The binder covered a surface of helices and loops where aromatic and aliphatic side chains lay among several glutamates. That surface belonged to a DNA-binding MarR family transcriptional regulator from Alphaproteobacteria, and the binder was a 71-residue, three-helix minibinder. Every structure and binding effect described here was computed, not measured.

Target sequence: MAKLRLEQFLPYRLNRISAAVSRDFRSVYGPDFDLTIPEWRVLATIGQFETITAREIGLHSSMHKTKVSRAVKALEDRRWLRRKPNDEDRREEHLALTELGRSVYGKIVPRALEFEKRIVEALGDQAEAFLAALERLEAGHAGGGTPDDVL

Starting binder: DSYEFRGLKLELLFLYRALKKGQGLSPSFVRRVLRKVRRESRGLSPRDRRIISRSIREVRREFRIYARASR

In the starting design, the binder's first helix set R6 against target E128 and E135, and F14 against target L59 and H60. The following loop reached target R55 and E56, while the second helix rested F29 on target F49, I52 and E56. Each trial was made from, and compared with, the best design so far, called the reference.

Trial 1, F14R/R17K/S28A/F29W, gave what was predicted to be a far worse binder. It could not be placed reliably on the target, so its new contacts were unknown. Putting a charge at F14 and a larger ring at F29 may have disrupted both phenylalanine contacts, although neither substitution was tested alone.

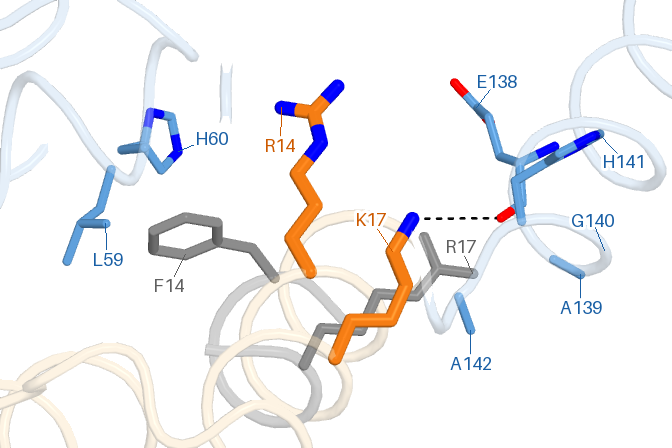
R17K and F14R near target L59, H60 and E138 to A142, with old side chains gray, new ones orange and target residues blue. Throughout, dashed lines are the polar contacts of just the one model drawn; only those that persist from model to model count as bonds in the text.

Once Q23F/V33I was introduced in trial 2, predicted binding became weaker. In the loop, F23 still lay against target L59 but lacked the backbone hydrogen bond Q23 had made to target R55. I33 kept valine's contact with target F49, while the first helix lost some packing on the target's C-terminal tail.

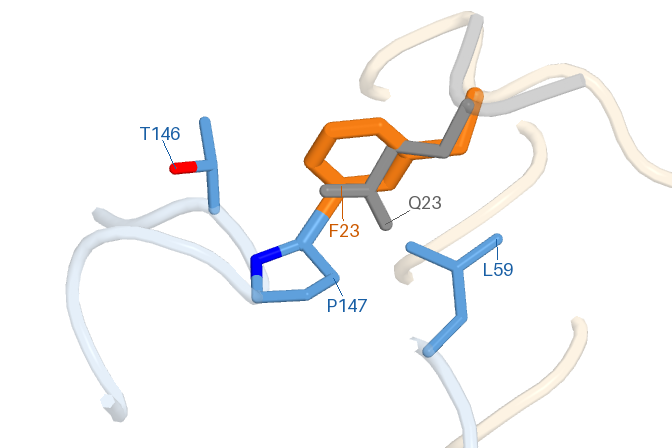
Q23F with target L59, T146 and P147.

Modelling suggested that R32E/R54F, in trial 3, hindered recognition of the target. R32 in the second helix had hydrogen-bonded to target T51. Glutamate gave up that bonding and brought a negative charge close to target E50, a plausible penalty. Position 54, in the third helix, lost only a marginal contact with target D149.

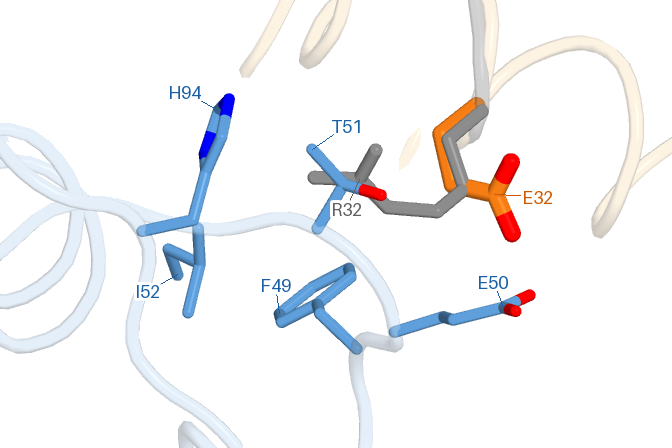
R32E beside target F49, E50, T51, I52 and H94.

The computed outcome of trial 4, S2F/R6I/S26H/P27Y, was a loss of binding. H26 added hydrogen bonds to target N86 and E92, the Y27 backbone bonded to target E88, and F2 leaned on target E128. However, I6 could not keep arginine's salt bridges to target E128 and E135, which may have outweighed those additions.

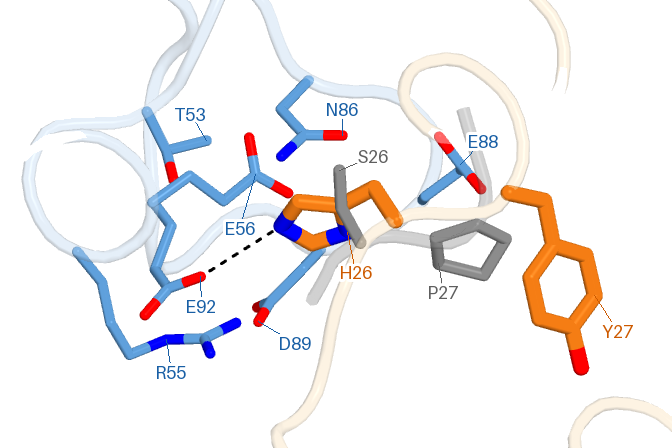
S26H and P27Y among target E56, N86, E88, D89 and E92.

In trial 5, L10I/G24T was predicted to hinder binding. Position 10 only grazed target E138 with either side chain. In the loop, T24 rested on target R55 without glycine's backbone hydrogen bond, perhaps because a branched residue could not adopt the same backbone shape.

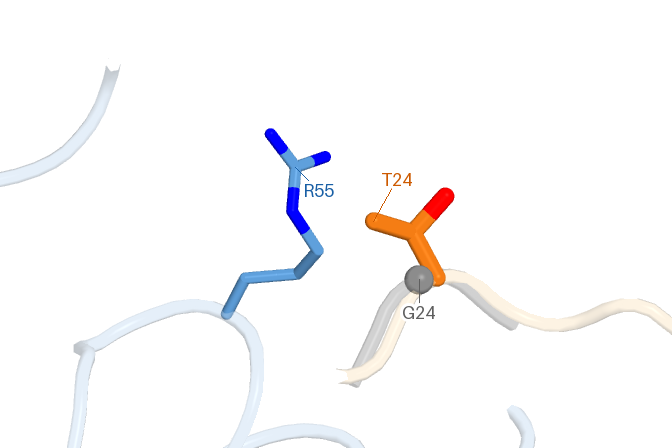
G24T next to target R55.

Trial 6, L13Y/R17N/A18T/S26L, produced a better predicted binder and became the reference. In the first helix, Y13 exchanged leucine's contacts with target T146 and V150 for packing on target E135 and A139, and hydrogen-bonded to that glutamate. N17 bonded to the target backbone at A142 instead of E138 and A139, and T18 brushed target L59. In the loop, L26 lost serine's side-chain bond to target E56 but kept the backbone bond and packed against target E56 and E88. The credit could not be divided among these substitutions.

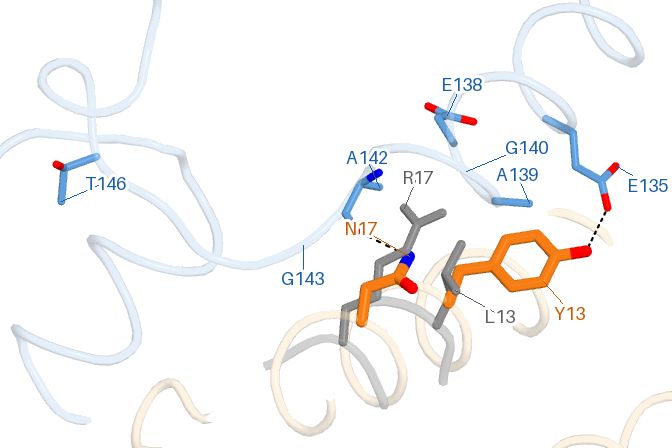
R17N and L13Y with target E135, E138, A139, A142 and T146.

With E11Q/F14Y/K21Y/F29M in place for trial 7, the binder became far weaker in the prediction, and no dependable arrangement of the complex emerged. E11 had hydrogen-bonded to target Q48, and K21 had scarcely reached target H141. Both interface phenylalanines had changed again, so an added hydroxyl at 14 or the missing ring at 29 was a possible cause.

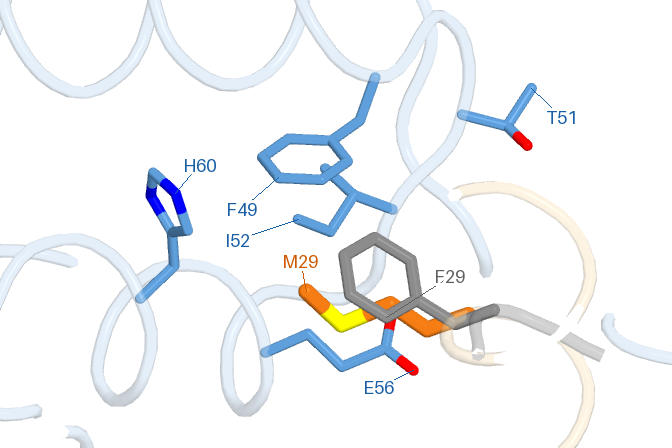
F29M among target F49, T51, I52, E56 and H60.

In trial 8, the model indicated that L10R/L26V/S28N/V33I greatly impaired recognition. V26 lost the backbone hydrogen bond to target E56, and N28 touched target E88 without serine's hydrogen bonds, suggesting that the loop and the start of the second helix had shifted. R10 gave up leucine's packing on target E138, while I33 stayed on target F49.

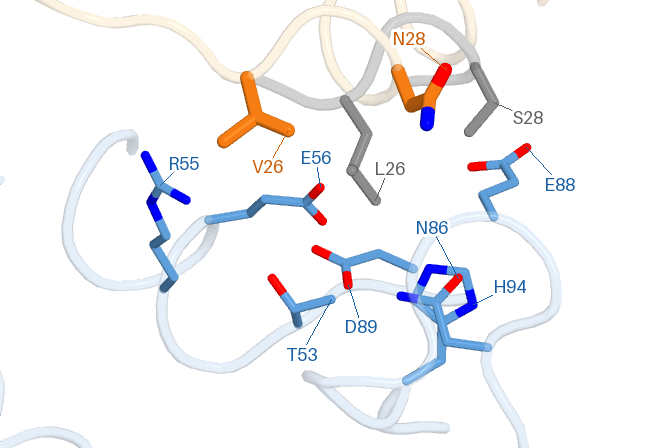
L26V and S28N near target R55, E56 and E88.

The predicted result of K9R/S70R in trial 9 was a gain in binding, and both substitutions were carried forward. R9 in the first helix retained lysine's salt bridge to target E135, while position 70 made no lasting contact before or after. Arginine's broad charged group may have suited the glutamate better, but the contacts did not clearly explain the gain.

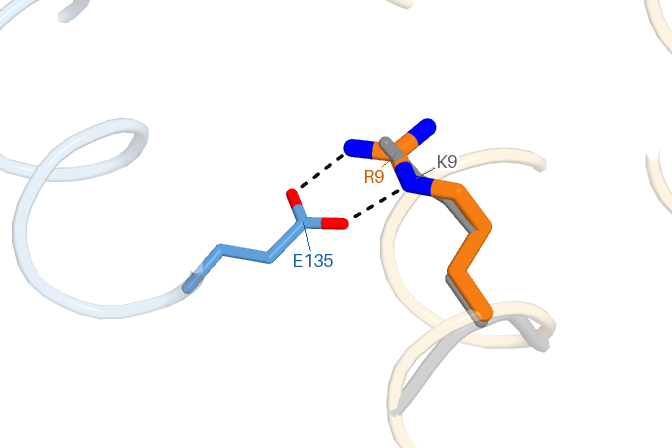
K9R beside target E135.

In trial 10, E11Q/K21R/R47A/S55L helped modelled binding and gave the next reference. Q11 traded a hydrogen bond with target Q48 for packing on target F49, and binder K36 gained a bond to the backbone of target Q48. R21 only skimmed target H141 to G143, and positions 47 and 55 stayed off the interface. Removing a negative charge near an acidic target may have helped. E11Q had also appeared in trial 7, so it was evidently tolerable in different company.

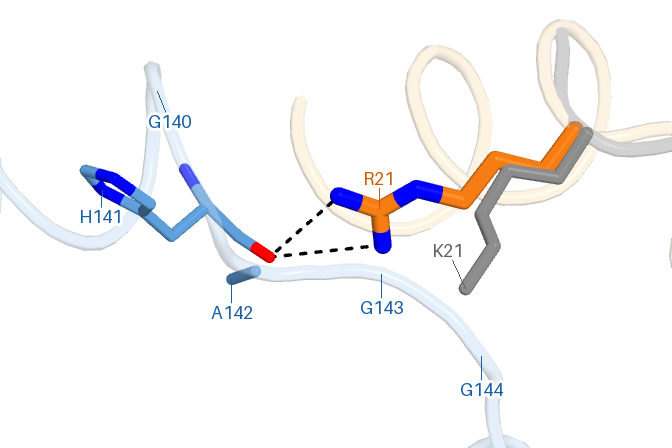
K21R alongside target G140 to G144.

Trial 11, L10Y/Y13L/N17L/Q23F, yielded a worse predicted binder. Y10 and F23 preserved contacts with target E135 and L59, respectively. The new leucines could not reproduce the hydrogen bonds from Y13 to target E135 and from N17 to the backbone of target A142, which suggested that this face of the first helix benefited from polar groups.

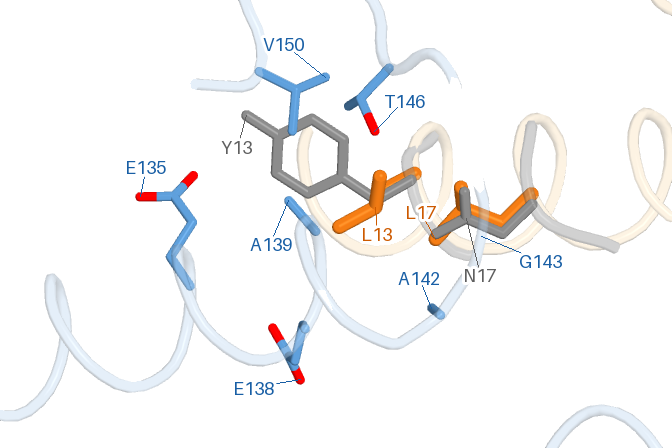
N17L and Y13L with target E135, A139, A142 and V150.

After Q11M/N17Q/T18A/R32N was introduced in trial 12, computed binding weakened. M11 packed against target Q48 and F49, but the longer amide of Q17 no longer bonded to target A142. N32 lost hold of target T51, A18 lost a faint contact with target L59, and binder K36 released target Q48. The missing bonds to the target backbone were a likely cost.

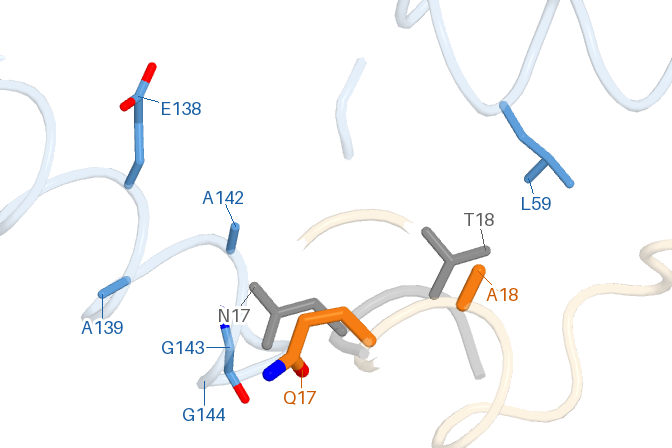
N17Q and T18A near target L59, A142 and G143.

Modelling of trial 13 suggested that R9Q/R21S/S28A/F29S severely hindered recognition, leaving the binder without a reliable placement. The substitutions removed the charge that had paired with target E135, the hydroxyl that had bonded to target E88, and the ring that had covered target F49, I52 and E56. Any of these losses could have contributed.

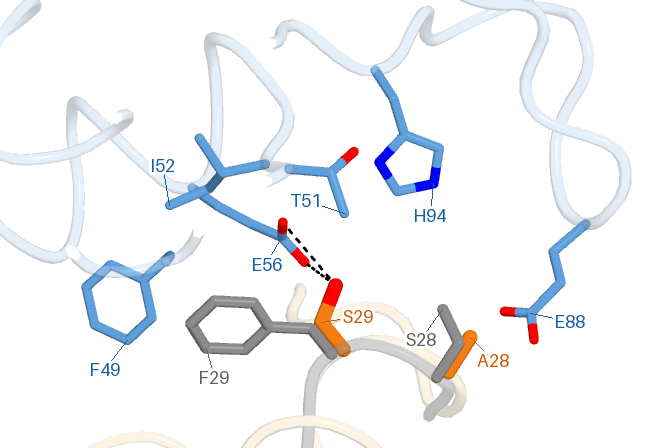
F29S and S28A with target F49, I52, E56 and E88.

The outcome of I52V/A67V in trial 14 was no real change in predicted binding, so the reference stood. Both binder positions lay in the third helix and had no steady contact with the target, whichever side chain they carried.

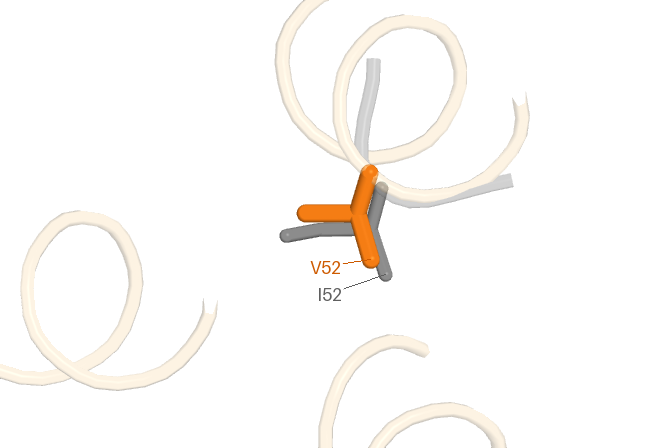
Binder substitution I52V, with no target residue close enough to draw.

In trial 15, Y13F/R21I/L25I/L26Y was computed to hinder binding. F13 stayed against target E135 but lacked the hydroxyl to bond with it, and binder K36 lost its bond to target Q48. I21 remained peripheral, and I25 still met target E56. Y26 added packing and hydrogen bonds to target D89 and E92, but the extra contacts did not translate into a better design.

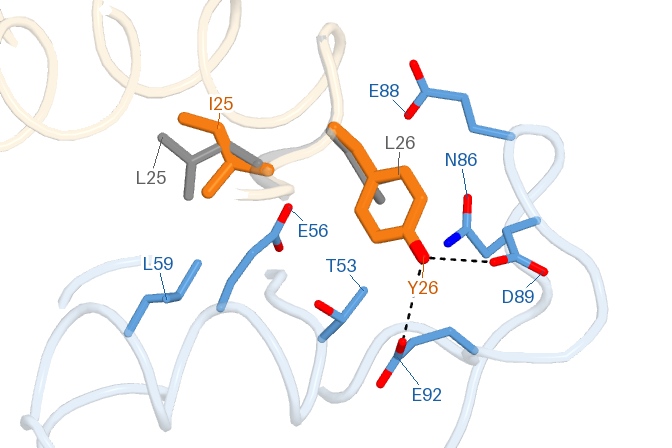
L26Y and L25I among target T53, E56, E88, D89 and E92.

Trial 16, L19M/G43A, was predicted to be a neutral change and was not carried forward. Neither position 19 in the first helix nor position 43 in the second engaged the target before or after.

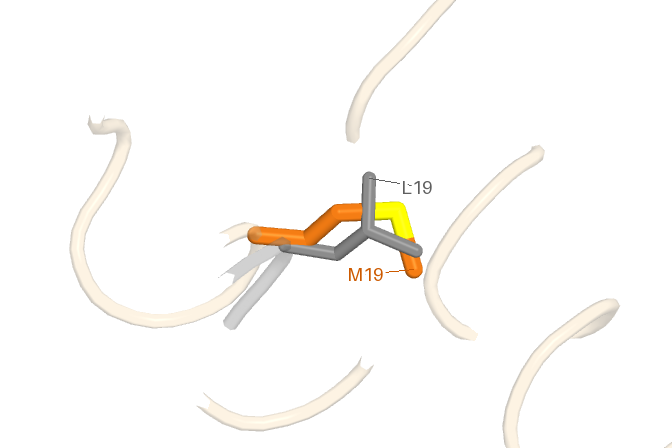
L19M, with no target residue near enough to be shown.

Once trial 17 introduced Y13P/P27A/R32A/V33H, predicted binding became far weaker, and no trustworthy complex was obtained. Proline removed the tyrosine that had bonded to target E135 and probably distorted the first helix. A32 lacked the side chain that had held target T51, and H33 put a polar ring where valine had met target F49. Their separate effects were unknown.

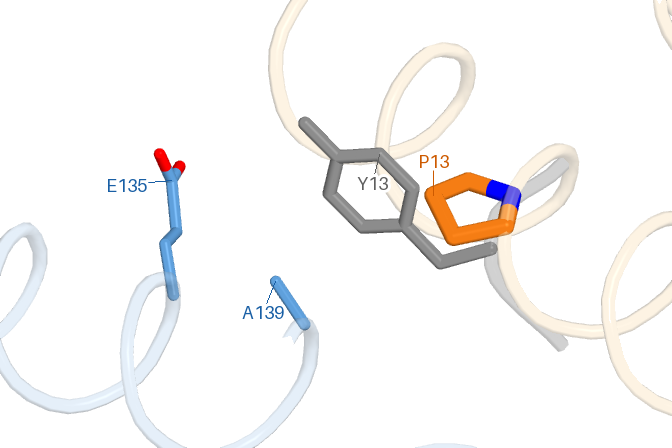
Y13P beside target E135 and A139.

The best design overall was the reference from trial 10, which was predicted to bind far better than the start, with a confidently modelled interface. It carried K9R/E11Q/L13Y/R17N/A18T/K21R/S26L/R47A/S55L/S70R.

Final binder: DSYEFRGLRLQLYFLYNTLKRGQGLLPSFVRRVLRKVRRESRGLSPADRRIISRLIREVRREFRIYARARR

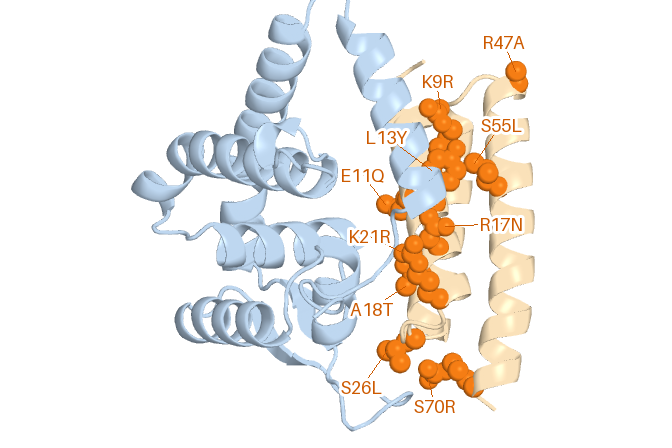
The whole final complex, with the target pale blue, the binder pale orange and side chains that differ from the start as orange spheres.

The predictions favored an interface carried by the first two helices and their connecting loop, although grouped substitutions left each individual preference an inference. Its hydrophobic center comprised F14 on target L59 and H60, with F29 and V33 around target F49 and a neutral Q11 alongside. The first helix did best with arginine at 9 and tyrosine at 13 engaging target E135, and a short amide at 17 bonding to the backbone of target A142. Further along, the favored residues were leucine at 26, with its backbone bonded to target E56, serine at 28 for target E88, arginine at 32 for target T51, and lysine at 36 for the backbone of target Q48.

The predictions argued against replacing F14 or F29, placing an acid near target E50, putting proline within the first helix, or trading hydrogen bonds in the loop and first helix for hydrophobic bulk. They favored aromatic packing bordered by basic and hydrogen-bonding side chains of a suitable length.